Mutating a nanobody against a polymerase beta nucleotidyltransferase domain

The target is a polymerase beta nucleotidyltransferase domain-containing protein from Xanthomonadaceae.

Target sequence: MDLEVIEAVLLKWARQEPIIAKIHLFGSRLRGDHRPDSDIDIAVELDLSAAPGVDFSDGFATFSRYSEHWEAELAQRLPIPVDLEFYHGPEETPILHAGLERSGKLIYEKFR

Starting nanobody, numbered sequentially along the chain: EVQLVESGGGVVQPGGSLRLSCAASGFTVSNYFMSWVRQAPGKGPEWVSSIRARNGNTYYADSVKGRFTISRDNSKNTLYLQMNSLRPEDTALYYCAREGLSLRRILRKSSQGTLVTVSS

Here is the predicted structure of the unmutated complex.
Amino acid sequence: MDLEVIEAVLLKWARQEPIIAKIHLFGSRLRGDHRPDSDIDIAVELDLSAAPGVDFSDGFATFSRYSEHWEAELAQRLPIPVDLEFYHGPEETPILHAGLERSGKLIYEKFR
Amino acid sequence: EVQLVESGGGVVQPGGSLRLSCAASGFTVSNYFMSWVRQAPGKGPEWVSSIRARNGNTYYADSVKGRFTISRDNSKNTLYLQMNSLRPEDTALYYCAREGLSLRRILRKSSQGTLVTVSS
Repeated sequence: MDLEVIEAVLLKWARQEPIIAKIHLFGSRLRGDHRPDSDIDIAVELDLSAAPGVDFSDGFATFSRYSEHWEAELAQRLPIPVDLEFYHGPEETPILHAGLERSGKLIYEKFR
Repeated sequence: EVQLVESGGGVVQPGGSLRLSCAASGFTVSNYFMSWVRQAPGKGPEWVSSIRARNGNTYYADSVKGRFTISRDNSKNTLYLQMNSLRPEDTALYYCAREGLSLRRILRKSSQGTLVTVSS
């Protein structure tokens, strides 16, 4: 499956999920050194104002609550598994941040 | 290299206590957001608790709040989970993780976790 097709599916999905503020594609598929069966690596940022209830964990509890559901939805739309990660900036997620700086691509932003 | 080794699991009766340890090497625990995640037999993985690098703030899943306490000891480079008032529902394989909440990545790093069994 072509990277452009994957991005289009992800964009359409993200527009239907009010809790998602941003999606970044990263990892081996974006670098081009992936195997055919490699997961699709996605980092998400959240809009907690759209989440039900109150999150006292600055988004980590909300991400944990929804991530399996989101991965299951994407599995219905893509033949390759999507691996979601929660991005919380360079101080709290410095390893993911460095990966996004190296080879990340912002593919969706809710408040643009 | 980077390694996380979980220990301290065991078999306890309901109402009992256990303290889990996560010994880290190859990085400094206090510099990273650290988490405990568990997976019960036949169920999906569940986030349990986290501790923030910057301010040390702690966060808990509703199912464990008030019973579990996450902490770290910088001199031993070790993350802890104190588990009190254990219930059969807490039976699971427990893993620690650096930064990410991606359960696929946690499980792929060949960590064995530490098994907690709560039964009479």

All structures and binding outcomes here are computed predictions, not laboratory measurements.

The first mutant combines E99H and R104V. Binder E99 lies against target T93, P94 and I95 and hydrogen-bonds to the backbone of I95 and L96, while binder R104 pairs with target E71 and touches D83. Would this mutant lose its grip?

Prediction: Yes, its grip loosens greatly, and the starting design remains the incumbent, or best so far. No reliable pose emerges. Lost hydrogen bonds, a lost salt bridge or both could be responsible.

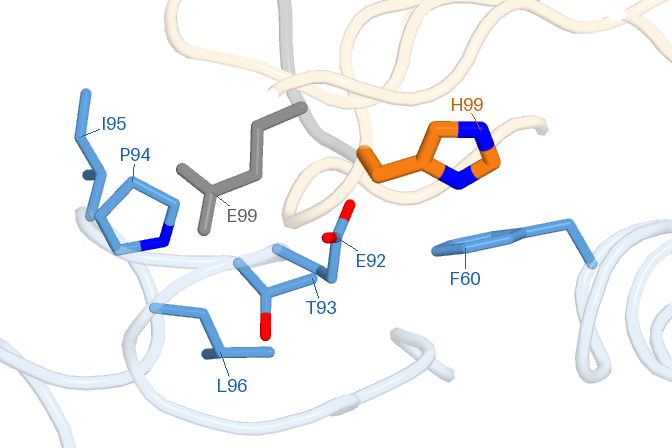
E99H near target T93 to L96, with the old side chain gray, the new one orange and target residues blue. Only one of the repeated predictions is pictured each time, with dashes for its possible hydrogen bonds; a bond that most other predictions lack is treated as absent in the text.

Binder L101 rests against target F60 and F63. Does L101F compromise recognition?

Prediction: No, recognition is about the same, and the incumbent stays. The phenylalanine touches only target F63, suggesting that this aromatic patch tolerates a larger hydrophobic group without rewarding it.

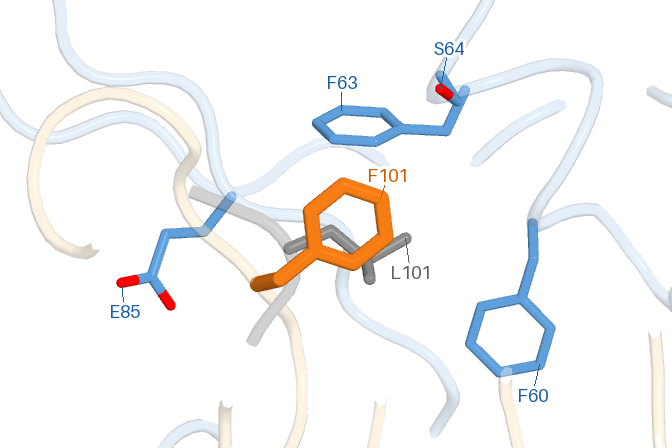
L101F beside target F60 and F63.

Binder Y59 contacts target F56 and S57. In which direction does Y59N shift affinity?

Prediction: Downward; affinity likely drops. The binder's placement becomes uncertain, perhaps because a small amide cannot cover the surface that the ring does.

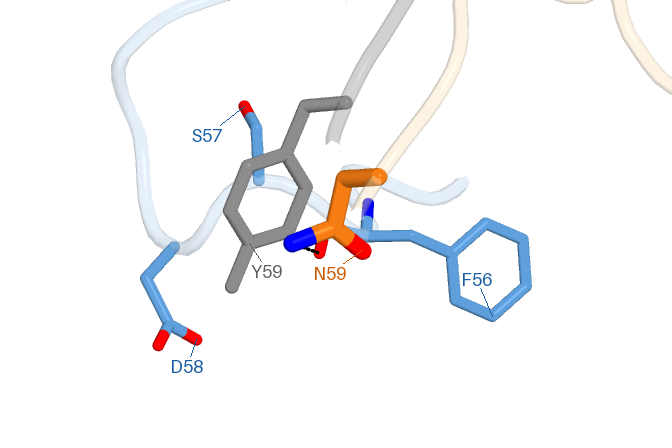
Y59N beside target F56, S57 and D58.

Binder L103 has no consistent contact with the target. Does L103H enhance binding?

Prediction: No, it reduces binding. No dependable pose is found, and direct contacts do not explain the loss. The leucine may help shape its own loop.

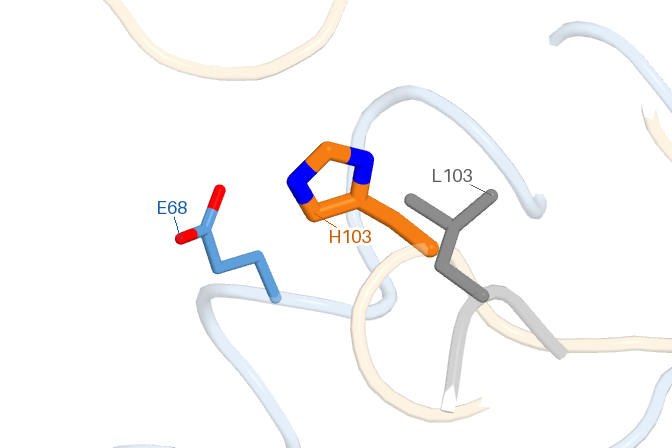
L103H near target E68.

Binder R52 forms salt bridges with target D58 and E92 and also leans on E92. Does the R52K mutant hold on more tightly?

Prediction: Seemingly not; its grip loosens sharply, leaving no settled pose. Lysine keeps the charge, so in this sequence context arginine's reach or its forked, hydrogen-bonding tip may matter.

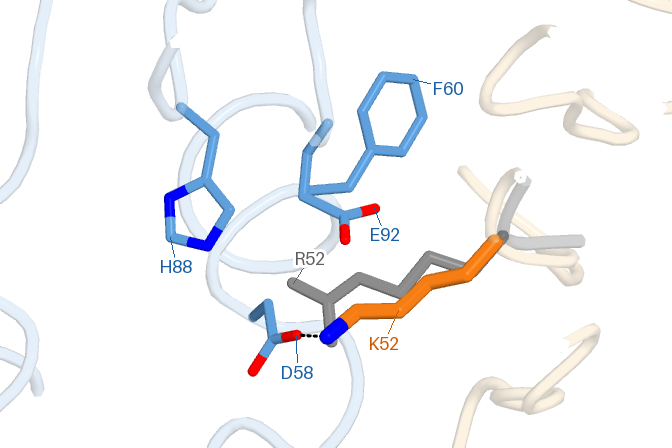
R52K among target D58, F60, H88 and E92.

R52D replaces the same binder arginine that bridges target D58 and E92. If the budget covers only mutants that improve binding, does it qualify?

Prediction: It doesn't; binding falls steeply. The binder cannot be placed reliably, plausibly because aspartate repels the two acidic residues that arginine attracts.

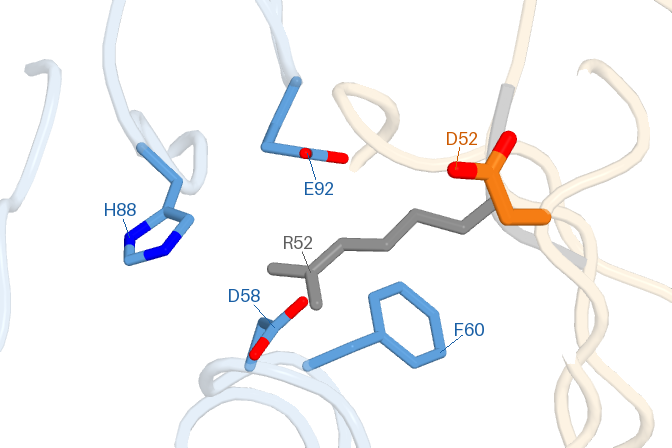
R52D among target D58, F60, H88 and E92.

Binder S102 hydrogen-bonds to target D83 and touches E85. Would the S102Y mutant lose its grip?

Prediction: Yes, its grip loosens severely, with no clear pose. A bulky ring probably cannot fit where serine approaches this target strand.

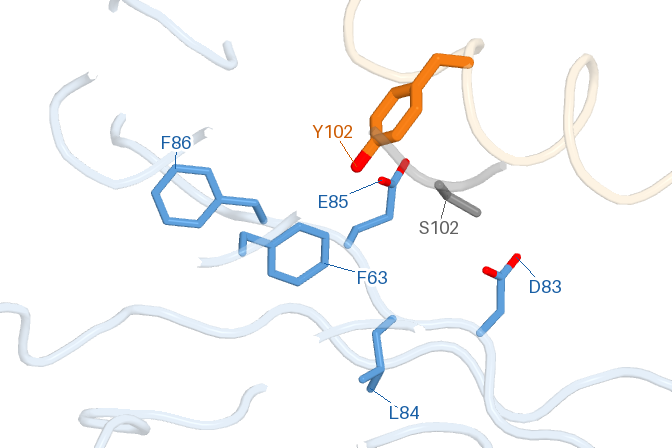
S102Y laid onto the earlier design's pose, beside target F63 and D83 to F86.

Binder R54 forms a salt bridge with target E91, and binder R98 touches target I95. Do R54N and R98L together compromise recognition?

Prediction: No, recognition is essentially unaffected, and neither mutation is kept. N54 only grazes target E91, L98 still meets target I95, and binder R105 loses its packing against target E85. The bridge to E91 appears dispensable, and a nonpolar side chain seems adequate beside I95.

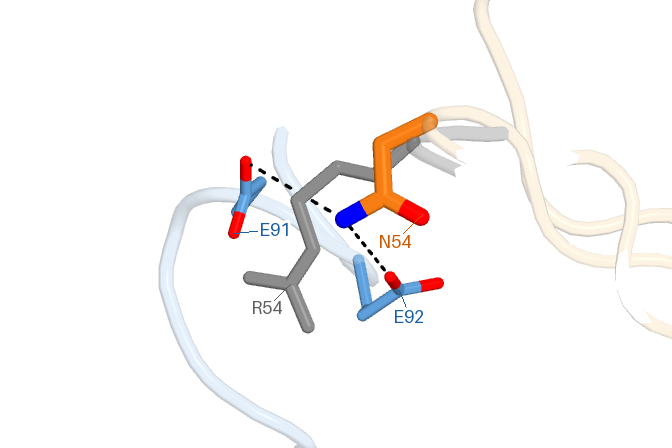
R54N near target E91 and E92.

Binder F33 sits against target F60, a helix residue. In which direction does F33L shift affinity?

Prediction: Upward; affinity likely rises a great deal, and this mutant becomes the incumbent. L33 still touches target F60, while binder Y59 loses its packing against target F56, as do binder S102 and R105 against target E85. These contacts do not explain the gain, though the smaller leucine may let the surfaces settle together more comfortably.

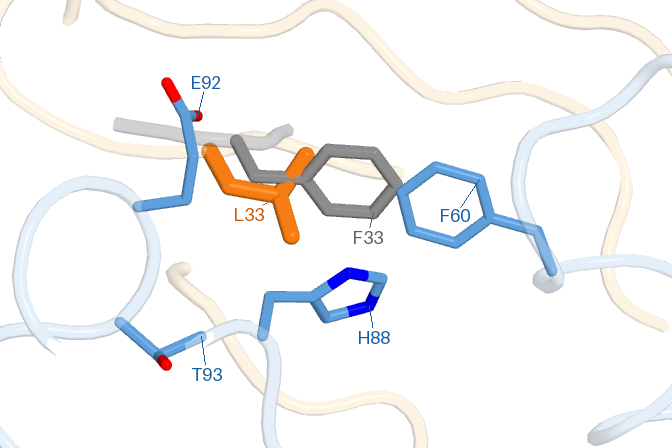
F33L among target F60, H88, E92 and T93.

In the incumbent, binder R52 bridges target D58 and E92, while binder R105 bridges target D41 and E85 and touches F26. Does combining R52Y with R105Y enhance binding?

Prediction: No, it greatly reduces binding, and no trustworthy pose remains. Neutral tyrosines cannot form salt bridges at either acidic site, a likely cause, although each mutation's share is unknown.

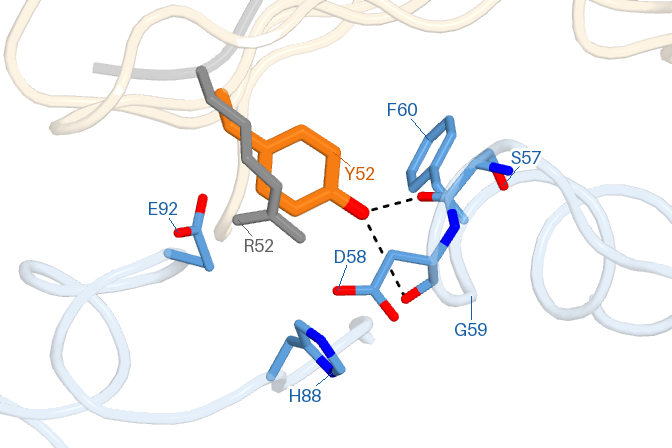
R52Y near target D58, F60 and E92.

Binder S102 hydrogen-bonds to target D83 and, through its backbone, to E85. Binder R108 forms a salt bridge with target D83. Does a mutant with S102G and R108N hold on more tightly?

Prediction: Seemingly not; its grip is far looser and its pose unresolved. Target D83 may suffer from losing two partners at once, and glycine may also make the binder's loop too flexible.

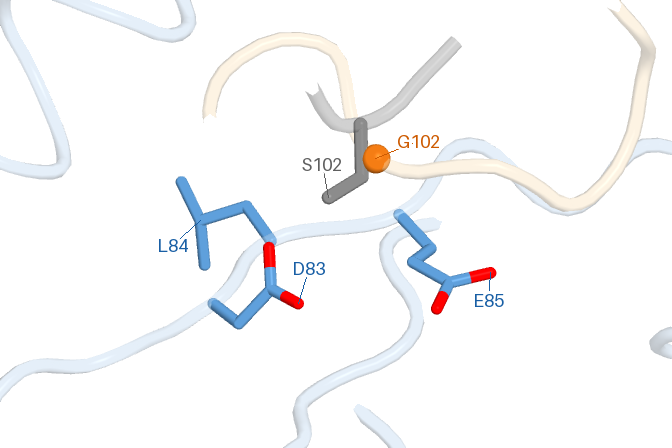
S102G beside target D83, L84 and E85.

Binder R52 pairs with target D58 and E92, while binder L101 touches target F63 and makes a backbone hydrogen bond to E85. On a budget reserved for improved binding, does R52K with L101I qualify?

Prediction: It qualifies; binding goes up, and both mutations join F33L in the incumbent. K52 bridges only target D58 but still touches E92. I101 keeps the backbone bond and contacts both target F60 and F63. Binder S102 switches its hydrogen bond from target D83 to the L84 backbone, binder R104 gains a salt bridge with target D83, and binder R105 regains packing against target E85. Since R52K alone is harmful in the starting design, its effect probably depends on F33L, L101I or both.

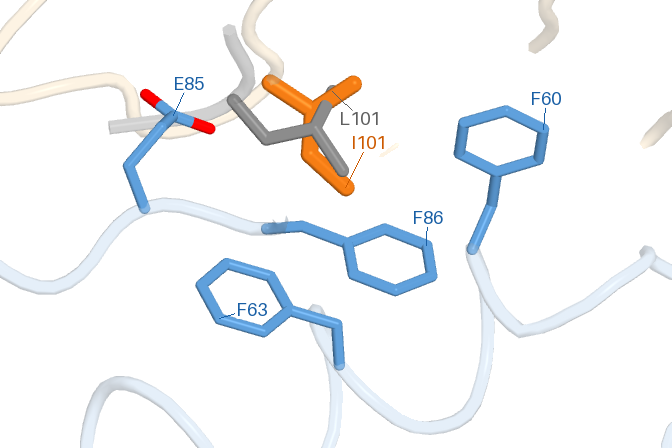
L101I among target F60, F63, E85 and F86.

Binder I101 now touches target F60 and F63 and bonds through its backbone to E85, while binder R108 bridges target D41 and D83. Would a mutant with I101N and R108M lose its grip?

Prediction: Yes, its grip weakens drastically, with no reliable placement. The cause could be a polar amide against aromatic rings, a missing charge beside the aspartates, or both.

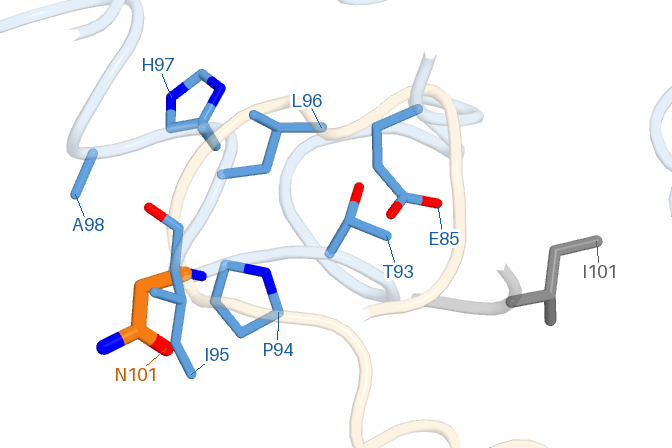
I101N laid onto the earlier design's pose, with target E85 and T93 to A98.

Binder S102 hydrogen-bonds to the backbone of target L84. Binder R105 bridges target D41 and E85 and lies against F26, D83 and E85. Do S102R and R105H together compromise recognition?

Prediction: Yes, recognition is badly compromised, and the pose is uncertain. Arginine may crowd the serine's site, while the shorter, mostly neutral histidine is unlikely to sustain the salt bridges.

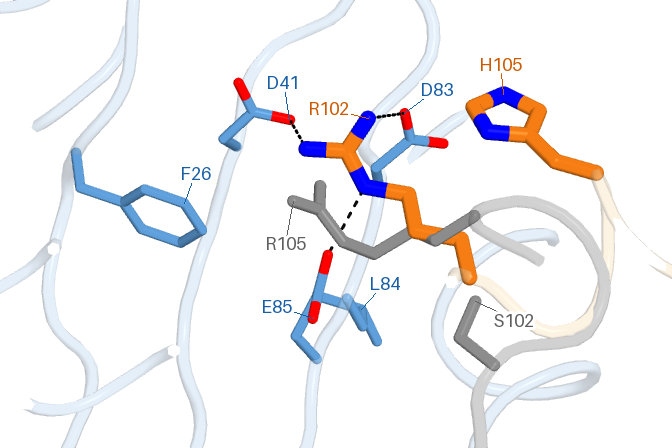
S102R and R105H near target F26, D41 and D83 to E85.

Binder L33 touches target F60, and binder K52 bridges target D58 and touches E92. In which direction do L33N and K52R together shift affinity?

Prediction: Downward; affinity likely drops sharply. N33 leaves target F60 to contact and hydrogen-bond with E92. R52 bridges target D58 and E92 and touches F60, while binder A53 loses its backbone bond to target E92. Because arginine serves well at 52 in an earlier incumbent, losing the hydrophobic leucine is the likelier cause, though it is not tested alone.

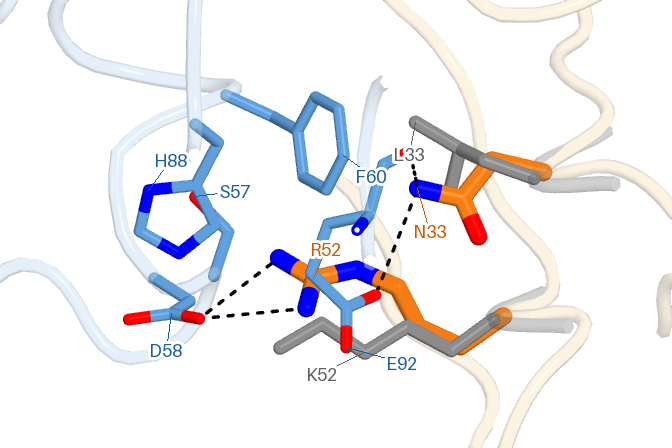
K52R and L33N among target D58, F60 and E92.

Binder S50 lies against target F60. Does S50D enhance binding?

Prediction: No, it strongly reduces binding and yields no dependable pose. Burying a carboxylate against a nonpolar ring is probably costly.

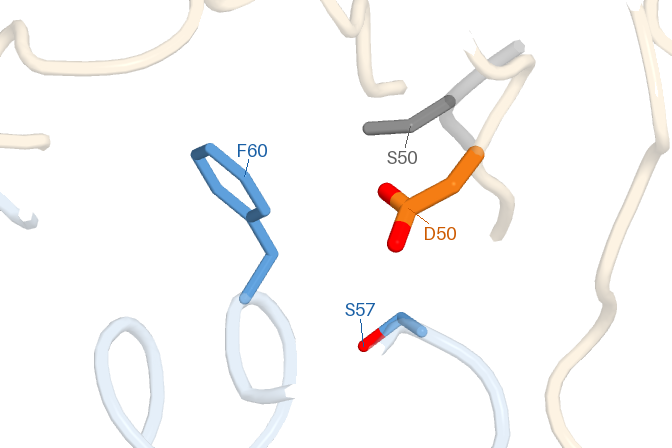
S50D beside target S57 and F60.

Binder N31 makes no lasting contact with the target. Does the N31S mutant hold on more tightly?

Prediction: Seemingly not; its grip stays similar, and the incumbent stands. S31 also lacks a steady partner, although binder L33 gains contact with target E92. Position 31 appears peripheral.

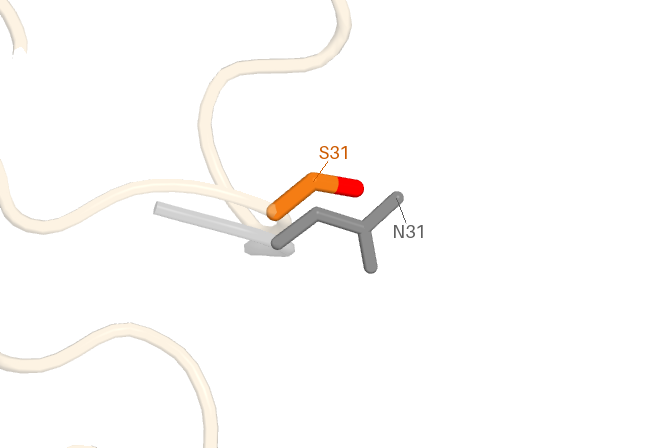
N31S, with no target residue close enough to draw.

The best design overall carries F33L, R52K and L101I. It has a confidently modelled interface and is predicted to bind far better than the start.

Final sequence: EVQLVESGGGVVQPGGSLRLSCAASGFTVSNYLMSWVRQAPGKGPEWVSSIKARNGNTYYADSVKGRFTISRDNSKNTLYLQMNSLRPEDTALYYCAREGISLRRILRKSSQGTLVTVSS

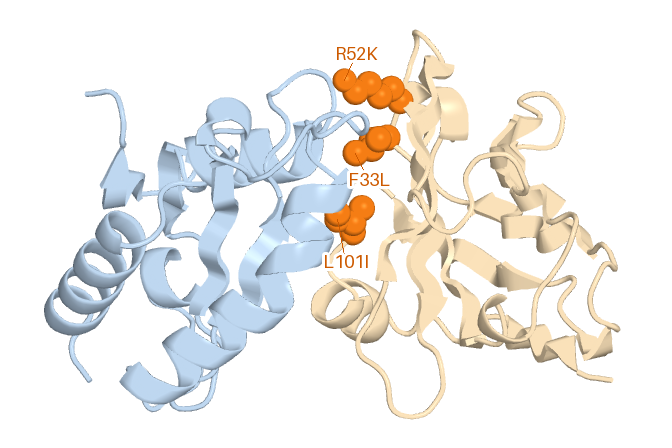
The final complex, with the target pale blue, the binder pale orange and side chains that differ from the start as orange spheres.

The predictions favor a binder that covers target F60 and F63 with uncharged side chains and meets the surrounding acids with positive ones. At the aromatic patch, that means leucine at binder position 33 and a hydrophobic residue such as isoleucine at 101, supported by W47, S50 and Y59. Binder R104, R105 and R108 face target D39, D41, D83 and E85, with a small serine at binder position 102 beside the strand. Binder position 52 favors a positive charge for target D58, with the choice of lysine or arginine depending on the surrounding sequence. Binder Y32, R98 and E99 cover the region around target I95, where E99 supplies hydrogen bonds to the target backbone.

The predictions disfavor acids at binder positions 50 and 52, bulk at 102, asparagine at 59 and histidine at 103. Paired mutations also caution against polar residues at 33 or 101 and against removing E99 or the arginines at 104, 105 and 108. Positions 31, 54 and 98 appear more forgiving.